# Mutational analysis of a minibinder against RPABC3

The target was RPABC3, a subunit of DNA-directed RNA polymerases I, II and III, from Dictyostelia.

Target sequence: MSAILFEDTFEVKEIDPDGKKFDRVSRFICYGESYEMDLHIDIATHIYPMEHEKFKLVLASSLSLDGTMDISFDSNKPSLADKFDYVMFGKIFKYQKDNSSSKVSIFASFGGLLMLLQGDPRYLPGLELDARIYLLIKKI

Starting minibinder sequence: KVVFFEFPSESFEELFDRFLEVLAELSSSKFSEEVSEIIREIGEAFVDGNEEAYEEALEELEKFR

All structures and binding effects described here came from computation, and none was measured.

Step 1. Mutating binder Phe46 to Asn gave much lower predicted affinity than the starting sequence. From helix 2, the phenyl ring had rested against target Gly111 and Leu113, and the mutant could not be placed reliably on the target. A small polar amide was probably a poor substitute on this nonpolar patch.

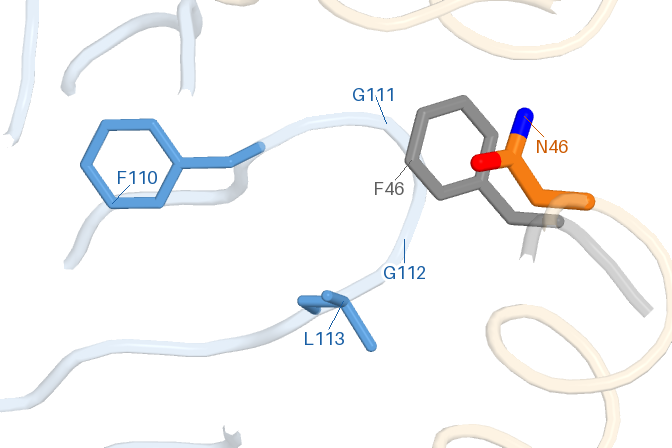
Phe46 to Asn, overlaid on the earlier pose near target Gly111 and Leu113, with the old side chain gray, the new one orange and target residues blue. Each close-up shows one of several predicted models, with close polar atoms joined by dashes; the description keeps to bonds found in a majority of the models.

Step 2. Ser27 to Gly, in the binder loop after helix 1, was favored by the calculation, and the mutant became the parent sequence. Position 27 stopped packing against target Lys94 but kept its backbone hydrogen bond to that residue. The binder's N-terminal segment also shifted register: Val3 replaced Val2 in backbone pairing with target Asp85 and Val87, and Phe5 replaced Phe4 beside target Ala44 and Tyr86. Glycine may have eased the loop's geometry, although the contacts did not establish the cause of the gain.

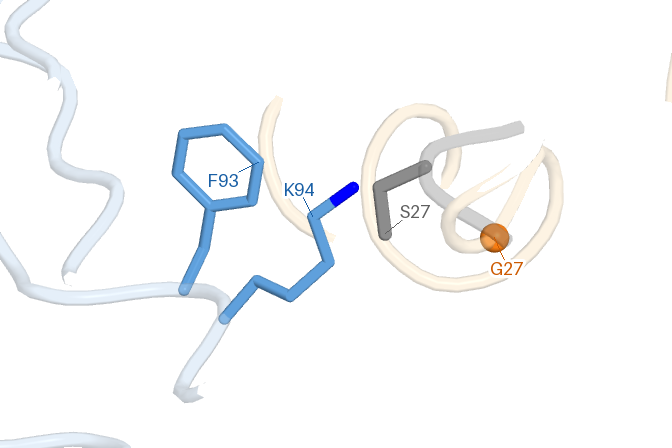
Ser27 to Gly beside target Phe93 and Lys94.

Step 3. Leu23 to Phe, in binder helix 1, was strongly disfavored. Leucine had lain against target Phe93, whereas the mutant yielded no dependable model of the complex. Both side chains are hydrophobic, so the larger, more rigid ring probably fitted poorly.

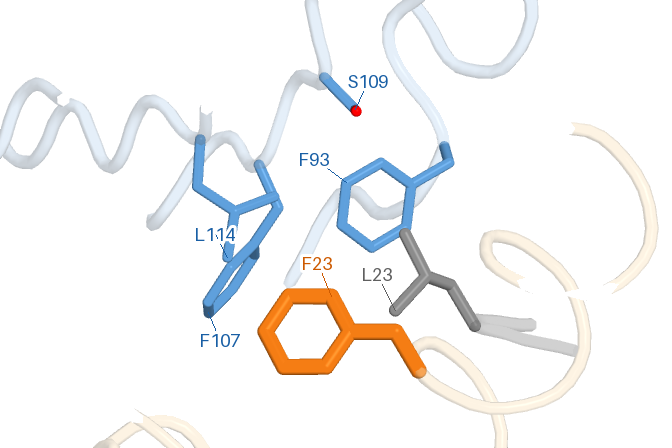
Leu23 to Phe among target Phe93, Phe107, Ser109 and Leu114.

Step 4. With binder Phe46 changed to Trp, predicted affinity was far lower. Phenylalanine had contacted target Phe110 and Gly111 in the parent sequence, and the mutant's binding mode was uncertain. Together with step 1, this suggested that the site depended on both nonpolar character and size.

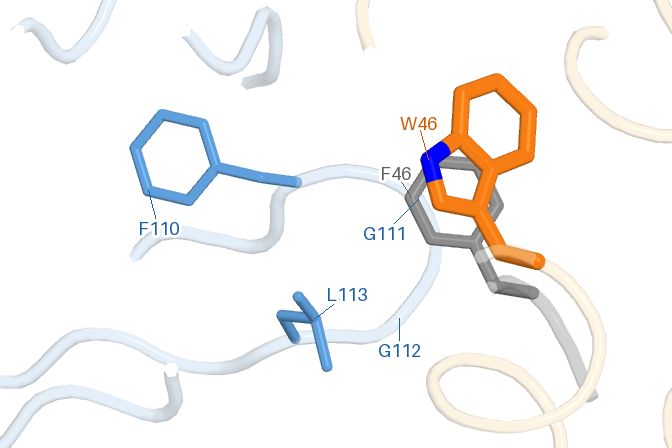
Phe46 to Trp beside target Phe110, Gly111, Gly112 and Leu113.

Step 5. The binder mutations Val3 to His and Leu23 to Tyr together lowered predicted affinity sharply. Val3 had touched target Ile47 and Tyr86 while pairing with the target backbone, and Leu23 had met target Phe93. No reliable complex emerged. An aromatic ring at position 23 echoed step 3, but the histidine's share could not be separated.

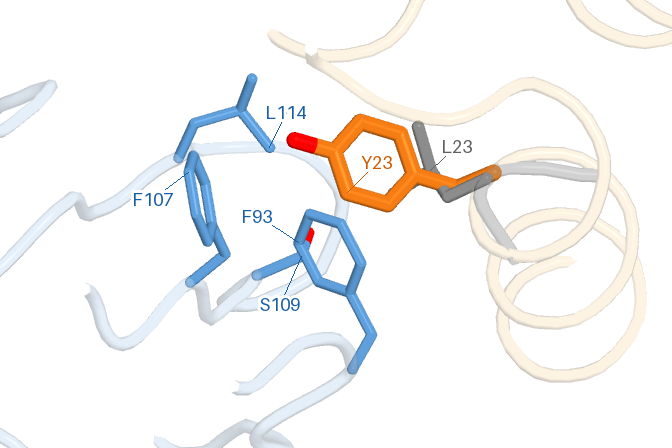
Leu23 to Tyr, overlaid on the earlier pose near target Phe93, Phe107 and Leu114.

Step 6. Binder Phe5 to Tyr, combined with Tyr54 to Arg, was heavily disfavored by the calculation. Phe5 had occupied a hydrophobic site formed by target Ala44, Ile47 and Tyr86. Tyr54, in helix 3, had leaned on target Gly111 and hydrogen-bonded to its backbone. The double mutant could not be positioned with confidence; burying a hydroxyl, losing the Gly111 contact or both may have been responsible.

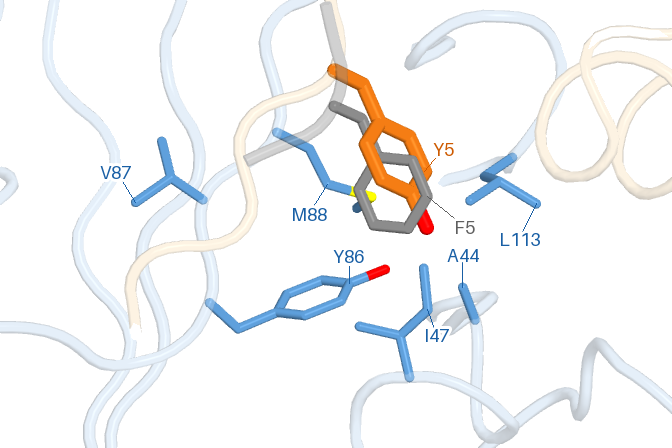
Phe5 to Tyr among target Ala44, Ile47, Tyr86 and Met88.

Step 7. Changing Phe19 to Trp in binder helix 1 gave much lower predicted affinity. The indole retained the contact with target Gly112, reached Leu114 and formed hydrogen bonds with Ser109 and the Gly111 backbone. Elsewhere, binder Arg40 stopped packing against target Arg27. These changes did not readily explain so large a penalty, and showed that added contacts need not improve a design.

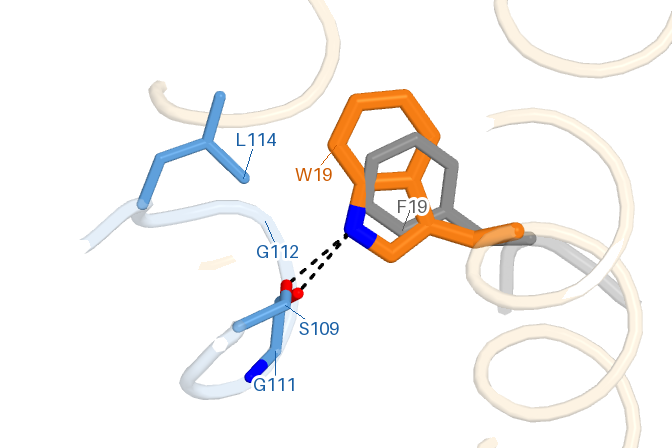
Phe19 to Trp near target Ser109, Gly111, Gly112 and Leu114.

Step 8. Changing Ala24 to Lys in binder helix 1 gave higher predicted affinity, and the mutation joined the parent sequence. Alanine had made no consistent contact, whereas lysine lay against target Phe93 and formed a salt bridge with target Asp130. Lysine likely suited this spot because its methylene groups could cover the ring while its charged tip reached the carboxylate.

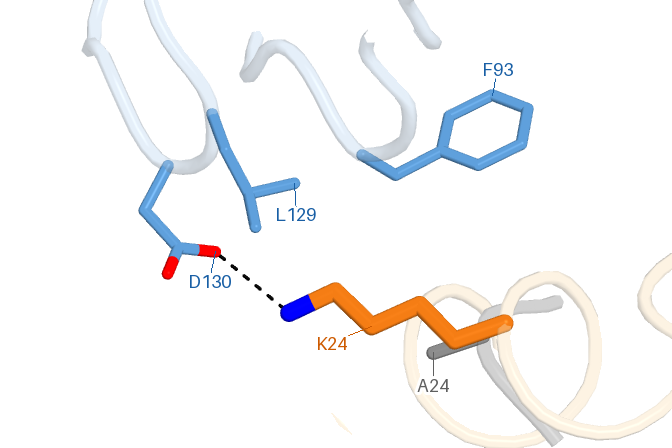
Ala24 to Lys near target Phe93, Leu129 and Asp130.

Step 9. Gly43 to Tyr, in binder helix 2, was strongly disfavored. Glycine had only grazed target Val25, Gly112 and Leu113, and the tyrosine mutant had no well-defined placement. The helix probably passed too close to the target here to admit a ring.

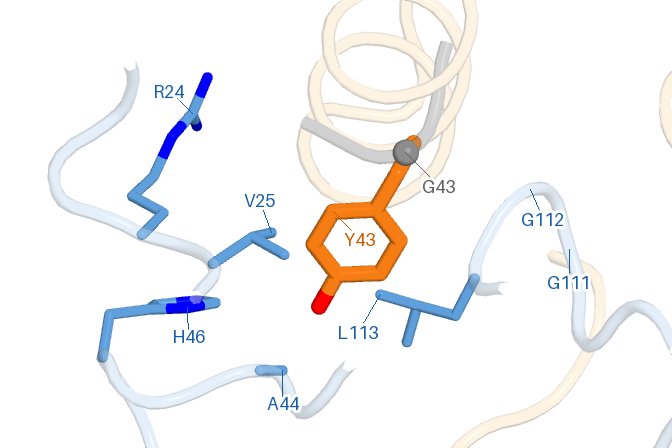
Gly43 to Tyr near target Val25, Gly112 and Leu113.

Step 10. Binder Phe5 to Leu and Ser28 to Gly were jointly favored, and both were carried into the parent sequence. Leucine preserved the packing with target Ala44, Ile47, Tyr86 and Met88 and the backbone hydrogen bond to Val87. Loop residue 28, previously in light contact with target Lys94, now also brushed Phe93 and Phe107, and binder Val2 gained contact with target Val87. A better aliphatic fit or a more accommodating loop was plausible, but neither mutation was tested alone.

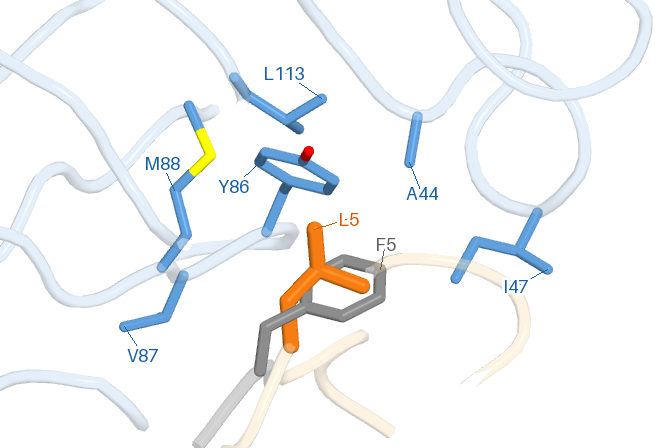
Phe5 to Leu among target Ala44, Ile47, Tyr86 and Met88.

Step 11. After mutation of Glu44 to Ile in binder helix 2, predicted affinity was lower. Glutamate had hydrogen-bonded to the backbone of target Asp23, Arg24 and Val25 and packed along that loop. Isoleucine kept only the contact with target Phe22, and some packing elsewhere was lost. The loop's exposed backbone apparently called for a polar partner.

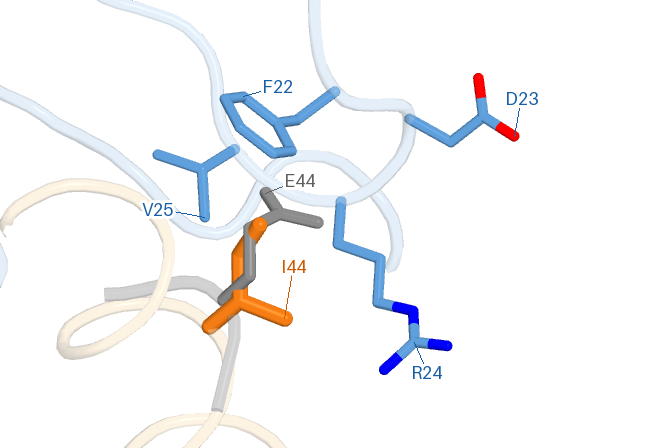
Glu44 to Ile beside target Phe22, Asp23, Arg24 and Val25.

Step 12. Phe4 to Arg, in the binder's N-terminal segment, left predicted affinity about the same and was not retained. The ring had packed against target Leu63, Val87 and Tyr134, while arginine made only glancing contacts, including with target Leu63, Asp82 and Val87. Aromatic packing at this position therefore seemed dispensable.

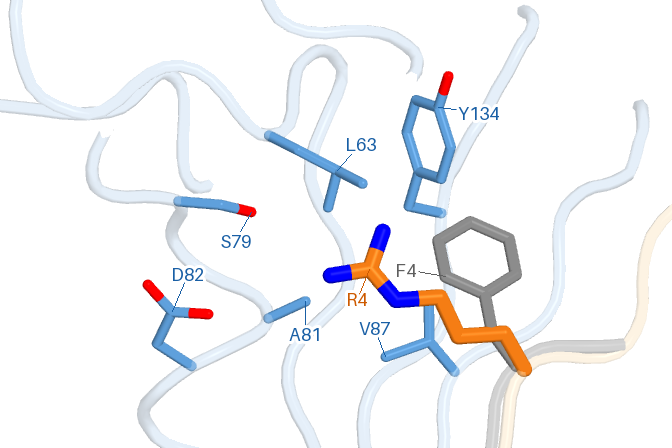
Phe4 to Arg near target Leu63, Asp82, Val87 and Tyr134.

Step 13. Pairing binder Val2 to Arg with Leu20 to Ala made predicted affinity far lower. Arg2 exchanged contact with target Val87 for packing against Ala81 and Asp85, a salt bridge to Asp82 and hydrogen bonds to the Ala81 and Phe84 backbone. In helix 1, Ala20 scarcely reached target Lys91 and Phe93, which leucine had covered. The salt bridge from binder Glu37 to target Lys20 also disappeared. Lost hydrophobic packing may have outweighed the new polar contacts, though the two mutations were not separated.

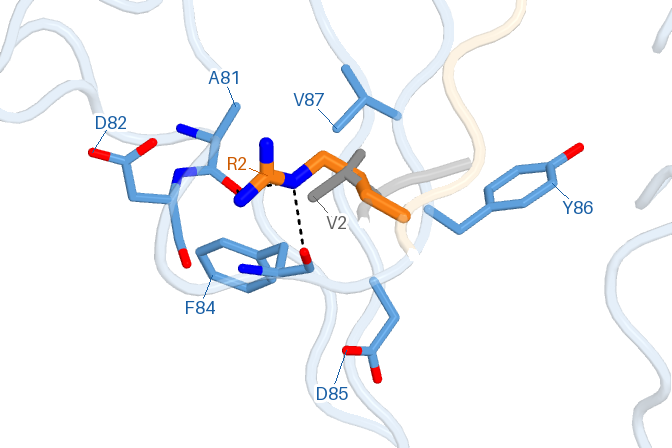
Val2 to Arg near target Ala81, Asp82, Phe84 and Asp85.

Step 14. Binder Phe4 to Arg with Ser29 to Glu was essentially neutral in the calculation, and the parent sequence was kept. Arg4 again touched the target only lightly. Loop residue Ser29 had rested on target Phe107, whereas glutamate skimmed Lys94, Gln96 and Phe107. Binder Glu37 lost its salt bridge to target Lys20 here too, suggesting that this pair contributed little.

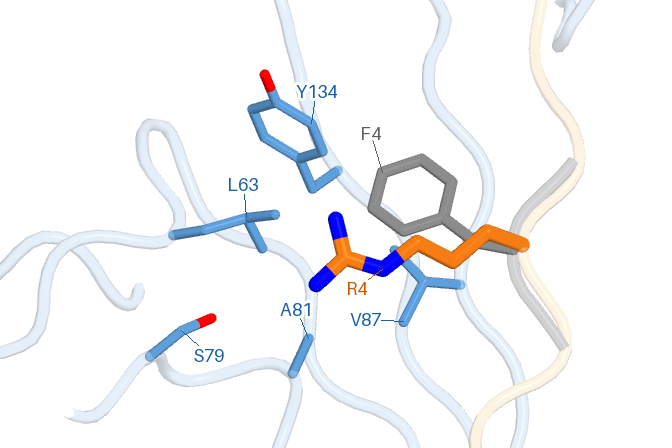
Phe4 to Arg near target Leu63, Ala81, Val87 and Tyr134.

Step 15. Mutating binder Gly43 to Lys lowered predicted affinity. Where glycine had made little contact, lysine packed against target Asp42, Leu113 and Leu114 and formed a salt bridge with Asp42, but approached the positively charged target Arg27. Binder Arg40 lost its bonds to target Asp16 and Val25, and binder Ile39 lost contact with target Leu114. As in step 9, added bulk appeared disruptive, perhaps compounded here by charge repulsion.

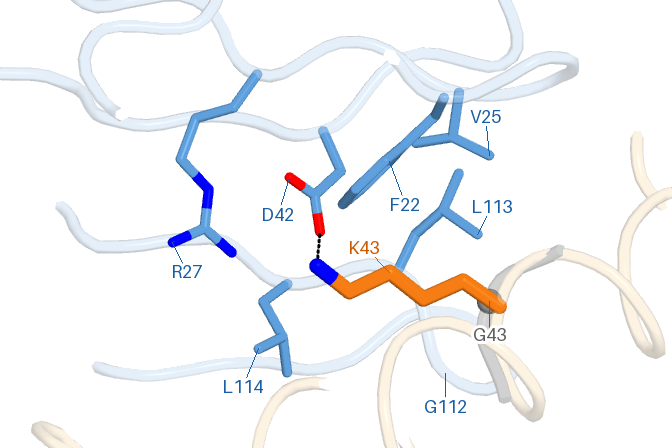
Gly43 to Lys near target Arg27, Asp42, Leu113 and Leu114.

Step 16. Binder Leu23 to Ala together with Asp48 to Glu was disfavored by the calculation. Ala23 still touched target Phe93, and Glu48, in helix 2, preserved the salt bridge to target Arg24, while the binder's N-terminal contacts rearranged. Alanine may have buried less nonpolar surface than leucine, but the contacts did not identify which mutation was responsible.

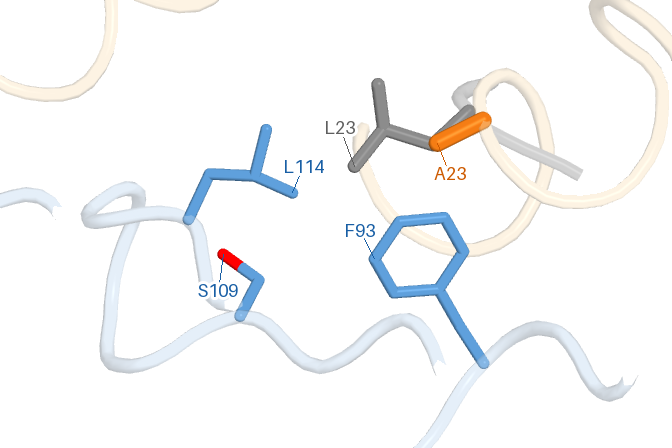
Leu23 to Ala near target Phe93, Ser109 and Leu114.

The best design was the parent sequence from step 10, carrying Phe5 to Leu, Ala24 to Lys, Ser27 to Gly and Ser28 to Gly. Its predicted affinity was much higher than that of the starting sequence, and its interface was modelled with confidence.

Final sequence: KVVFLEFPSESFEELFDRFLEVLKELGGSKFSEEVSEIIREIGEAFVDGNEEAYEEALEELEKFR

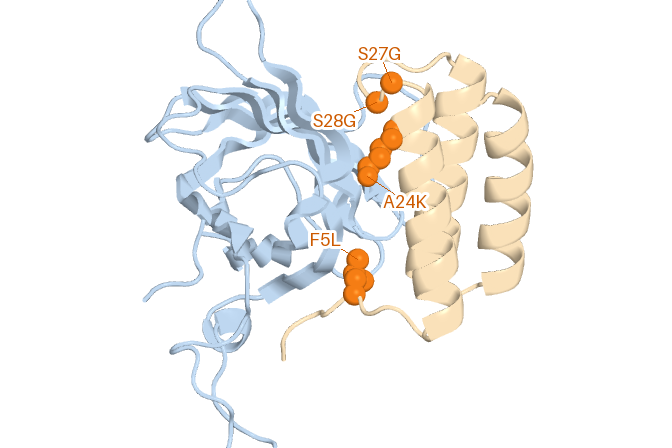
The final complex, with the target pale blue, the binder pale orange and side chains that differ from the start shown as orange spheres.

Overall, the predictions favored closely fitted nonpolar side chains around target Phe93 and the Gly111–Gly112 turn: leucine at binder positions 20 and 23 and phenylalanine at 19 and 46. Binder Lys24 extended this patch to target Asp130. Glycine was favored at binder position 27, and Gly28 was favored in combination with Leu5. The binder's N-terminal segment paired with the target backbone at Asp85 and Val87, with binder Val3 and Leu5 supplying hydrophobic packing, while position 4 tolerated arginine. In helix 2, the calculation preferred glycine at 43 and a glutamate at 44 able to hydrogen-bond to the target backbone. It disfavored larger aromatic side chains at binder positions 19, 23 and 46, a small polar residue at 46, bulk at 43 and a nonpolar replacement at 44. Shortening Leu20 or Leu23 to alanine also appeared unfavorable, although that evidence came only from double mutants.